Antibody Fv design against an Acidithiobacillus ferrivorans carrier domain-containing protein

The target was a carrier domain-containing protein from Acidithiobacillus ferrivorans, with the sequence: MSIPEDLRTTVLTSVANFLGGNPAAIKPESNLEEDLQLDSTDIVDIFVDLEKKLKISLTGVKFADLKTVNGLIEAVAARMPELLA

The starting antibody Fv, numbered sequentially along each chain, was: VH: QVQLVQSGAEVKETGESLNISCKVSGNSSTYNFISWVRQMPGNGLEWMGRIYLEDSETNYRPSFQGHVTISADKSTSTAYLQWRSLKASDTAMYYCARSRRRGKESYGPFLPFDIWGQGTMVTVSS VL: EIVMTQSPLTLPVTPGAPASISCRSSQSLLEYLELAFLDWYLQKPGQSPQLLIYLQSIRFSGVPDRFSGSGSGTDFTLKISRVEAEDVGVYYCMQRDRIYDFGQGTRLEIK

Folding the sequences together gives this model.
Amino acid sequence: MSIPEDLRTTVLTSVANFLGGNPAAIKPESNLEEDLQLDSTDIVDIFVDLEKKLKISLTGVKFADLKTVNGLIEAVAARMPELLA
Amino acid sequence: QVQLVQSGAEVKETGESLNISCKVSGNSSTYNFISWVRQMPGNGLEWMGRIYLEDSETNYRPSFQGHVTISADKSTSTAYLQWRSLKASDTAMYYCARSRRRGKESYGPFLPFDIWGQGTMVTVSS
Amino acid sequence: EIVMTQSPLTLPVTPGAPASISCRSSQSLLEYLELAFLDWYLQKPGQSPQLLIYLQSIRFSGVPDRFSGSGSGTDFTLKISRVEAEDVGVYYCMQRDRIYDFGQGTRLEIK
């Protein structure tokens, strides 16, 4: 499955805005906790923001499966209706 | 190190007004919500309402709406809980509790209370 | 508003023994990422409450690993694998969907 670049940009921008930083400084392979120092409350907060921006439900996504920014992007992509075939 | 410092104990009579405070002291790189939590003698904890210090947006438990006023002074990082007319049933310990956000503009769900004030005992005699 | 019902209300425990506290909600709690918006707080004698567990199962910074939280839907549990004297106090669960609702508390005692 190919993940659209505008979806990747949306997720990266949401993470960057949450951190008060530049989206370009966040690499997709960055570890959410170790590299970006996001705790569980922060990550849930980002997910709620993405739900609202993308008008999707992230119900059923497991926190334990999220390690990196790519993991977050893939979790979001898996819930986008147009990406489910 | 962030701390919540509450104003001192109060002894009041029924019908008097009261304003108690909760100051966020220390360096904070986060945006803070302050909640007020009541603990009546011998009883559990009861959330009364909260305020976002950034813009003074408030949320009340419906049973406290109209009975107390929650306000804040952003310049001093201080939240207030105010009664216009105290009742004997207002005798309780009042805690303030902080919830933090790193993002300023998020609509996020309600957050846990990671820091609590020392409590303000309010005694109201008839 | 959601009614949070704890049991037992008083829990006497022998030092070193495990303890288990139940919290039941009147309706299913808000969740994201399969984490329910349920916290656990401890109020030690004469002290302010302190956060132990948030989002159902995540230990707050500095909380010993003998504390664990679990559950889903309407049924949640706080477990202490080996109770120590410093664990004495009243334990509260709390749900947080647009309002904060505490359970009535469970007083843990050393017998």

All structures and binding effects described here were predicted by computation, and none was measured.

The first mutant combined light Tyr54Leu, in the framework, with light Ile58Asp, in CDR-L2. Neither original residue had contacts that could be assigned, because the starting design could not be placed reliably on the target. The pair was predicted to improve binding, and the mutant became the parent sequence. Light Asp58 lay against target Ser40 and hydrogen-bonded to it, while light Leu54 only grazed target Ser40 and Thr41. A carboxylate suits a serine hydroxyl better than isoleucine does, and the smaller leucine may have made room for the target helix, but the two effects were not separated.

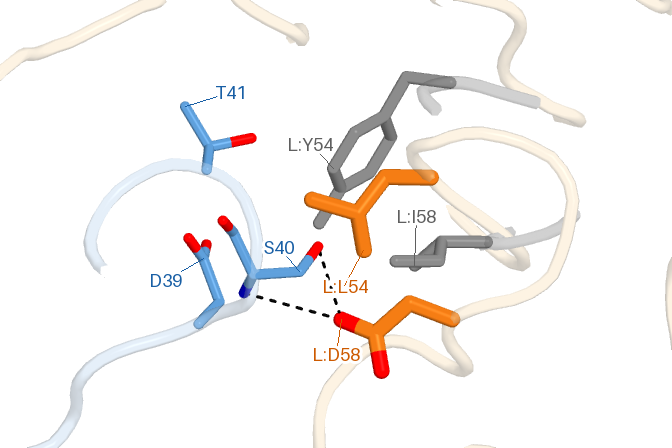
Light Tyr54Leu and Ile58Asp are shown near target Asp39, Ser40 and Thr41, with old side chains in gray, new ones in orange and target residues in blue. Only one of the repeated predictions is pictured each time, with dashes for its possible hydrogen bonds; the text follows the consensus of the predictions, so the two can differ.

Heavy Arg102Tyr changed a CDR-H3 residue that rested on target Phe18, Leu19, Gln37, Leu38 and Asp42, with a hydrogen bond to the Gln37 backbone and a salt bridge to Asp42. Predicted affinity fell sharply, and the model no longer settled on a binding position. Arginine probably suited this site because its long stem could lie along hydrophobic residues while its charged tip met an acid and the backbone. Tyrosine offers nonpolar surface but cannot form the salt bridge.

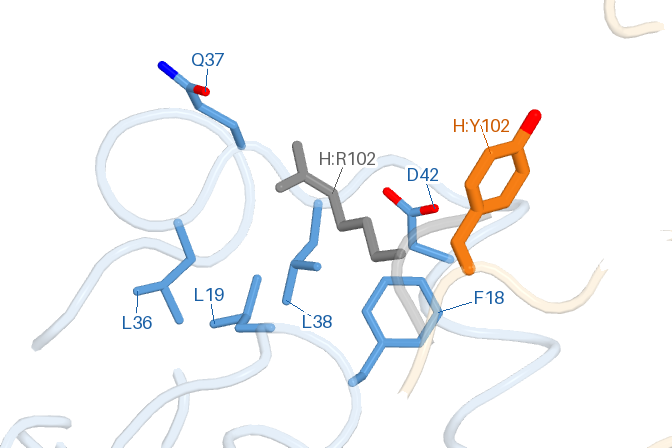
Heavy Arg102Tyr is shown with target Phe18, Leu19, Gln37, Leu38 and Asp42.

In CDR-L1, light Tyr32Asn replaced a ring that covered target Val44, Phe47, Val48 and Glu51 along one helix and hydrogen-bonded to Glu51. The mutation was predicted to impair binding severely, leaving no dependable model of the complex. Asparagine can form hydrogen bonds, but it is short and polar, and was probably a poor cover for this largely hydrophobic helix face.

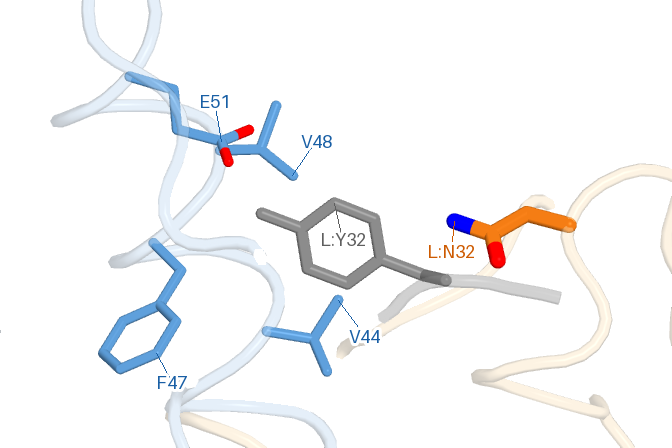
Light Tyr32Asn is overlaid on the parent pose beside target Val44, Phe47, Val48 and Glu51.

The neighboring light Leu33, which sat against target Phe47, Leu58 and Phe63, was the site of Leu33Tyr. Predicted affinity fell, and the binding position became uncertain. A rigid ring with a polar hydroxyl may have fitted among these hydrophobic side chains less readily than leucine did.

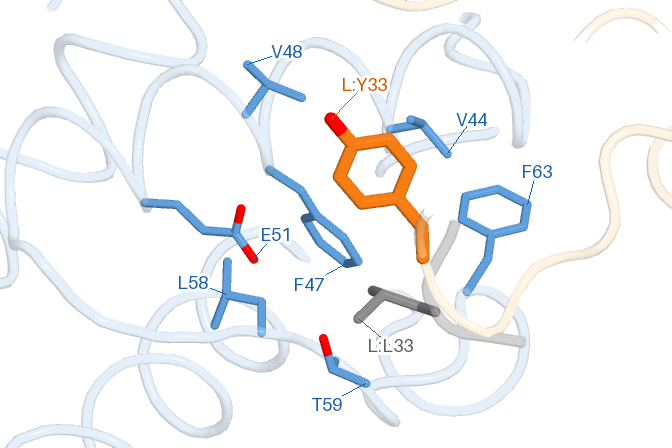
Light Leu33Tyr is shown among target Val44, Phe47, Leu58 and Phe63.

Heavy Leu111Val shortened a CDR-H3 side chain that only brushed target Thr41. Predicted binding was essentially unchanged, and the parent sequence was kept. The valine made firmer contact with Thr41, but heavy Tyr107 lost its packing against target Asp45, Asp49 and Lys52. A local gain may have been offset elsewhere in the loop.

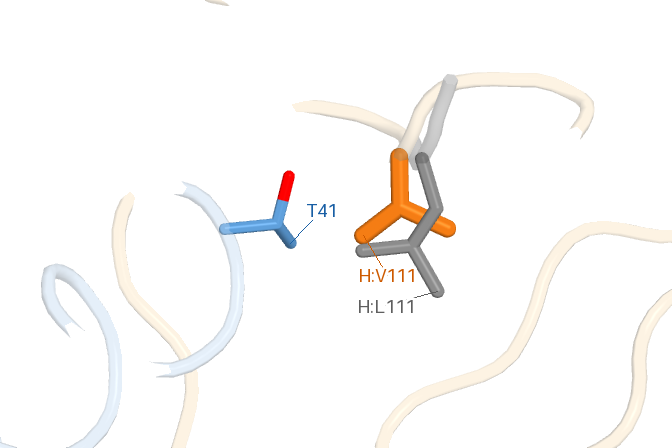
Heavy Leu111Val is shown next to target Thr41.

The next mutant paired heavy Pro112Gly with light Ser61Tyr. The CDR-H3 proline had leaned on target Thr41, whereas the CDR-L2 serine had no consistent contact with the target. Together the mutations were predicted to impair binding greatly, and no reliable pose emerged. Glycine would remove both the proline's packing surface and its restraint on the loop, though the added bulk of the tyrosine could also have been responsible.

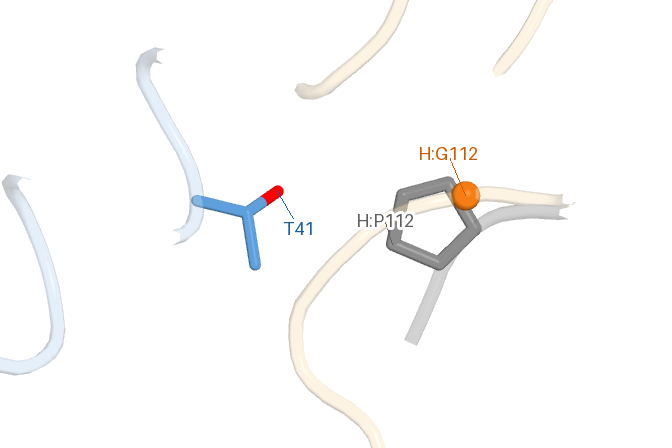
Heavy Pro112Gly is overlaid on the parent pose near target Thr41.

Light Phe60Leu altered another CDR-L2 residue without a lasting target contact. Predicted affinity stayed about level, and the mutation was not retained. The leucine likewise stayed clear of the target, which fitted a position of little importance to the interface. Heavy Tyr107 gained contact with target Val44 and lost its packing on Asp45, Asp49 and Lys52, again without an evident net effect.

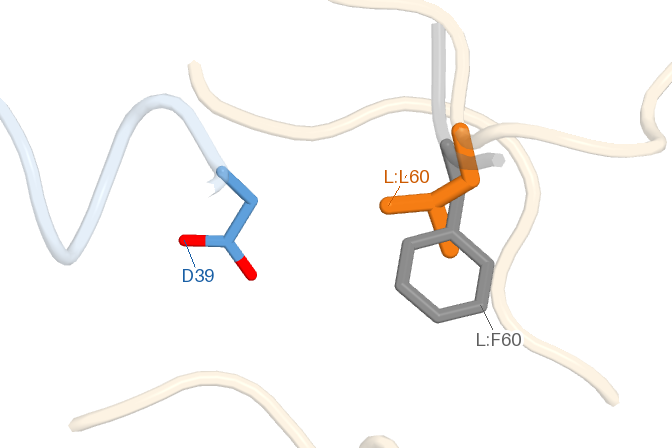
Light Phe60Leu is shown with target Asp39.

Light Tyr32Val and Leu35Tyr were tried together in CDR-L1, where Tyr32 spanned target Val44, Phe47, Val48 and Glu51, and Leu35 touched target Phe63. The pair made little difference to predicted binding and was not carried forward. Light Val32 kept the hydrophobic contacts but gave up Glu51, and light Tyr35 reached target Ser40 as well as Phe63. The pose also shifted. Among other changes, heavy Arg102 gained a hydrogen bond to the target Phe18 backbone, and heavy Arg100 lost its salt bridge to target Asp42. Set beside the asparagine result, this suggested that nonpolar contact at light 32 mattered more than the ring itself, although Tyr35 may have compensated for a loss.

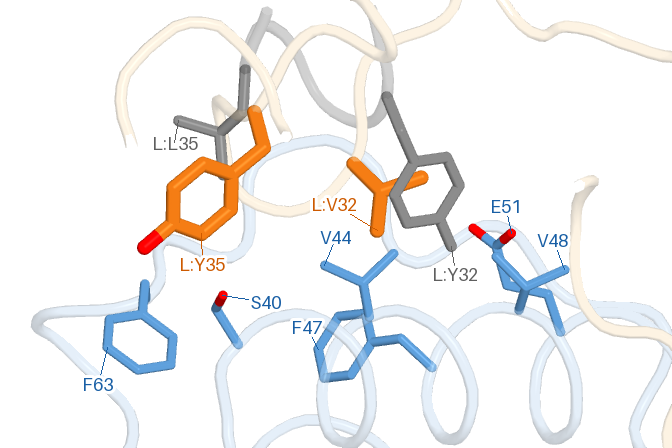
Light Tyr32Val and Leu35Tyr are shown with target Ser40, Val44, Phe47, Val48, Glu51 and Phe63.

Light Leu33Trp was combined with light Asp58Asn, changing the leucine that met target Phe47, Leu58 and Phe63 and the aspartate that hydrogen-bonded to target Ser40. Predicted affinity fell steeply, and the antibody could not be placed with confidence. Tryptophan may have been too bulky for the leucine's site, in line with the tyrosine result, and neutral asparagine may have held the serine less well. Either mutation could have caused the drop.

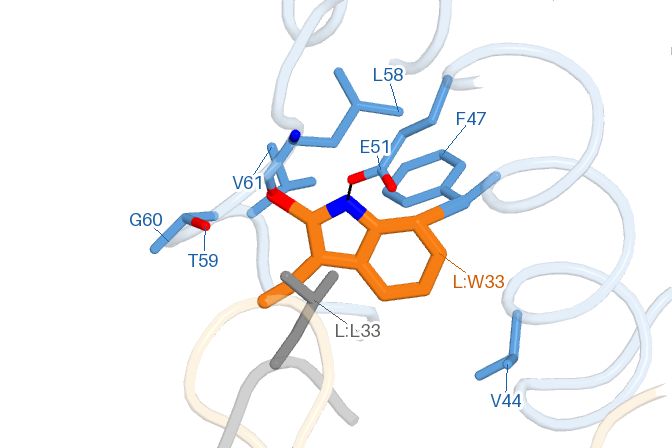
Light Leu33Trp is shown near target Val44, Phe47, Glu51, Leu58 and Val61.

Light Tyr32Asp and Leu33Phe changed the adjacent residues that together covered target Val44, Phe47, Val48, Glu51, Leu58 and Phe63. This mutant was predicted to impair binding heavily and gave no trustworthy pose. Aspartate would put a negative charge beside hydrophobic residues and the like-charged Glu51, while phenylalanine again put a ring in place of the leucine. Both were plausible liabilities, and their shares could not be told apart.

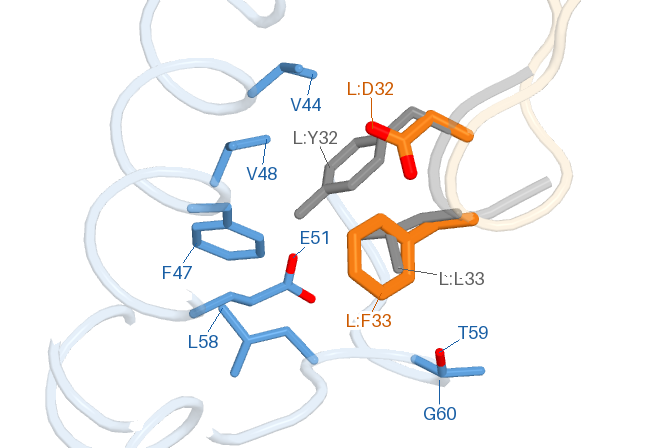
Light Tyr32Asp and Leu33Phe are overlaid on the parent pose near target Val44, Phe47, Val48, Glu51 and Leu58.

A triple mutant carried light Tyr32Trp, Leu35Arg and Leu55Arg. In the parent sequence, these positions contacted the target helix from Val44 to Glu51, target Phe63 and target Ser40, respectively. There was a large fall in predicted affinity, with no well-defined complex. Long, charged side chains may have been hard to accommodate where leucines had packed, and tryptophan may have crowded the helix, but no single cause was isolated.

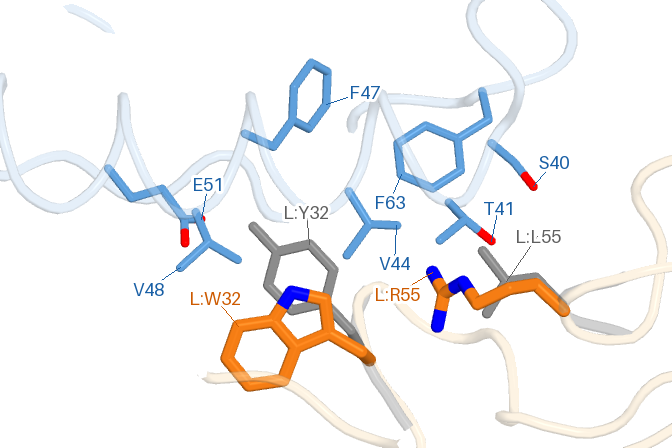
Light Tyr32Trp and Leu55Arg are overlaid on the parent pose with target Ser40, Thr41, Val44, Phe47, Val48 and Glu51.

Heavy Pro109Tyr replaced a CDR-H3 residue that made no persistent contact with the target. It was predicted to improve binding, and this mutant became the parent sequence. The tyrosine hydrogen-bonded to target Asp45 and lay against Val48, so a ring with a hydroxyl appeared to suit a spot where acidic and hydrophobic residues adjoin. Heavy Arg101 also gained a salt bridge to Asp45. In CDR-L1, light Leu33 picked up target Val44 and Val61 while leaving Leu58, and light Tyr32 lost Val44 and Phe47.

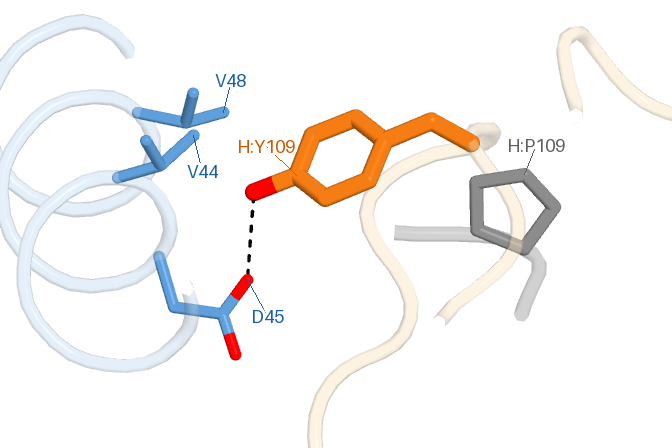
Heavy Pro109Tyr is shown with target Val44, Asp45 and Val48.

Heavy Gly103Ser, heavy Tyr107Thr and light Leu33Ser were then introduced together. Heavy Gly103 had just skimmed target Phe18, and heavy Tyr107 had lain across target Asp45, Val48, Asp49 and Lys52, hydrogen-bonding to Asp49. Light Leu33 had nestled among target Val44, Phe47, Val61, Phe63 and Leu66, with a hydrogen bond between its backbone and that of Phe63. Predicted affinity fell markedly. Heavy Ser103 did pack on Phe18, but heavy Thr107 scarcely reached the helix, and heavy Tyr109 lost its bond to Asp45. Light Ser33 hydrogen-bonded to the target Leu58 backbone but kept only Phe47 of the hydrophobic cluster. Although light Tyr32 regained contacts, shrinking the side chains at heavy 107 and light 33 probably cost more, in unknown proportions.

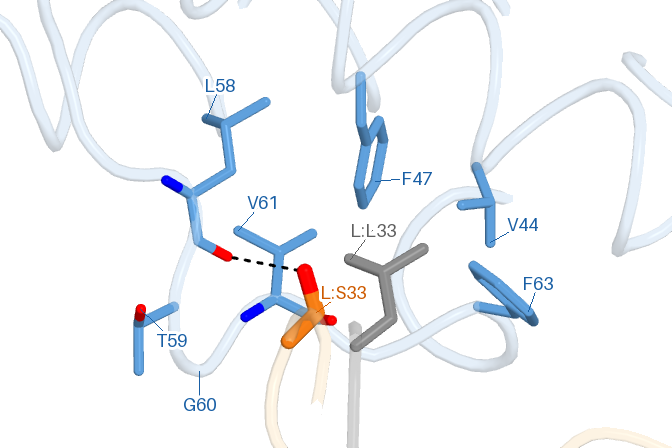
Light Leu33Ser is shown with target Val44, Phe47, Leu58, Val61 and Phe63.

Light Tyr32Arg changed a tyrosine that, in the current parent sequence, touched only target Val48. Predicted affinity rose, and the mutation was carried forward. The arginine packed against both target Val44 and Val48. Its long stem probably supplied nonpolar surface that asparagine and aspartate lacked, and its positive charge may have been welcome near target Glu51, although no salt bridge appeared in this mutant.

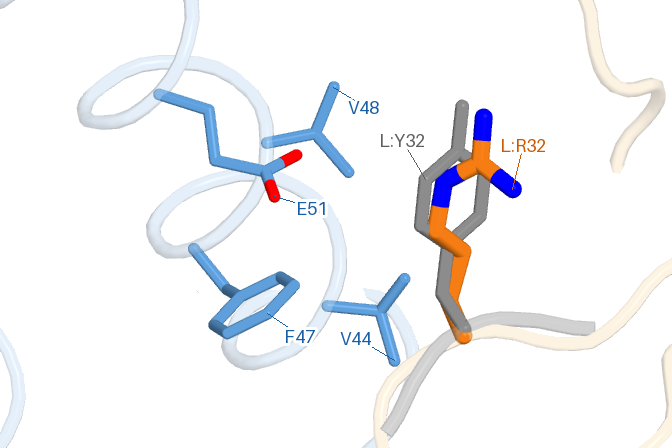
Light Tyr32Arg is shown beside target Val44, Phe47, Val48 and Glu51.

Another mutant combined heavy Gly103Val and Phe110Gly in CDR-H3 with light Ile99Gly in CDR-L3. Heavy Gly103 had only a glancing contact with target Phe18, and the other two residues did not regularly touch the target. The combination was predicted to improve binding and was adopted. Heavy Val103 packed on target Asn17 and Phe18, while both new glycines stayed out of contact. The added hydrophobic surface was the most direct explanation, but the glycines may have helped the loops settle, and valine was never tested alone.

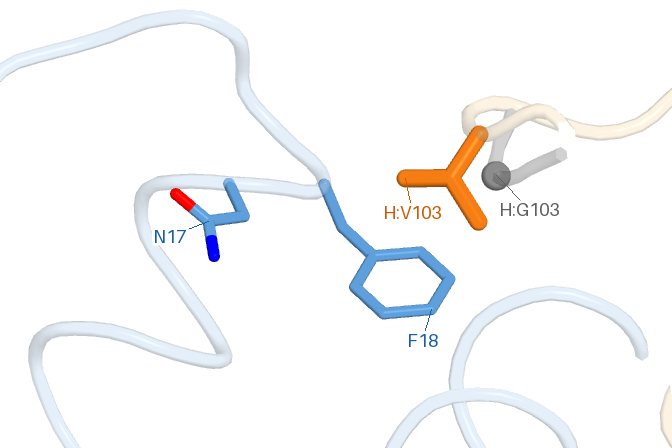
Heavy Gly103Val is shown with target Asn17 and Phe18.

That mutant was the best design overall, with a confidently modelled interface and far better predicted binding than the start. It carried heavy Gly103Val, Pro109Tyr and Phe110Gly, and light Tyr32Arg, Tyr54Leu, Ile58Asp and Ile99Gly. Its sequence was: VH: QVQLVQSGAEVKETGESLNISCKVSGNSSTYNFISWVRQMPGNGLEWMGRIYLEDSETNYRPSFQGHVTISADKSTSTAYLQWRSLKASDTAMYYCARSRRRVKESYGYGLPFDIWGQGTMVTVSS VL: EIVMTQSPLTLPVTPGAPASISCRSSQSLLERLELAFLDWYLQKPGQSPQLLILLQSDRFSGVPDRFSGSGSGTDFTLKISRVEAEDVGVYYCMQRDRGYDFGQGTRLEIK

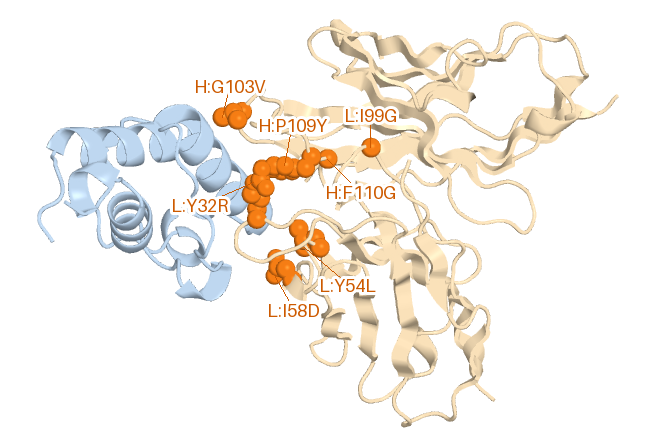
The final complex is shown with the target in pale blue, the antibody in pale orange and the side chains that differ from the start as orange spheres.

The predictions favored a CDR-H3 that met the target's acids with arginines and tyrosines. In the final model, heavy Arg100 paired with target Asp39 and Asp42, heavy Arg101 with Asp45, and heavy Arg102 with Asp42 while also binding the Gln37 backbone. Heavy Tyr107 and Tyr109 covered target Val48 and hydrogen-bonded to Asp49 and Asp45, respectively. At the edges, heavy Glu105 paired with target Lys52, and heavy Val103 added nonpolar contact at target Phe18.

On the light chain, the predictions favored leucine at 33 for the hydrophobic patch around target Phe47 and Phe63, supported by light Leu35 and Phe37. Light 32 did best with nonpolar length and a positive tip, as in the arginine that finally lay on target Val48 and formed a salt bridge to Glu51. Near target Ser40, the favored combination was light Leu54, Leu55 and the hydrogen-bonding Asp58. The predictions argued most directly against tyrosine at heavy 102, a short polar residue at light 32 and an aromatic ring at light 33. On the weaker evidence of combined mutations, they also discouraged shrinking light Leu33, heavy Tyr107 or heavy Pro112, neutralizing light Asp58, and placing arginines at light 35 and 55.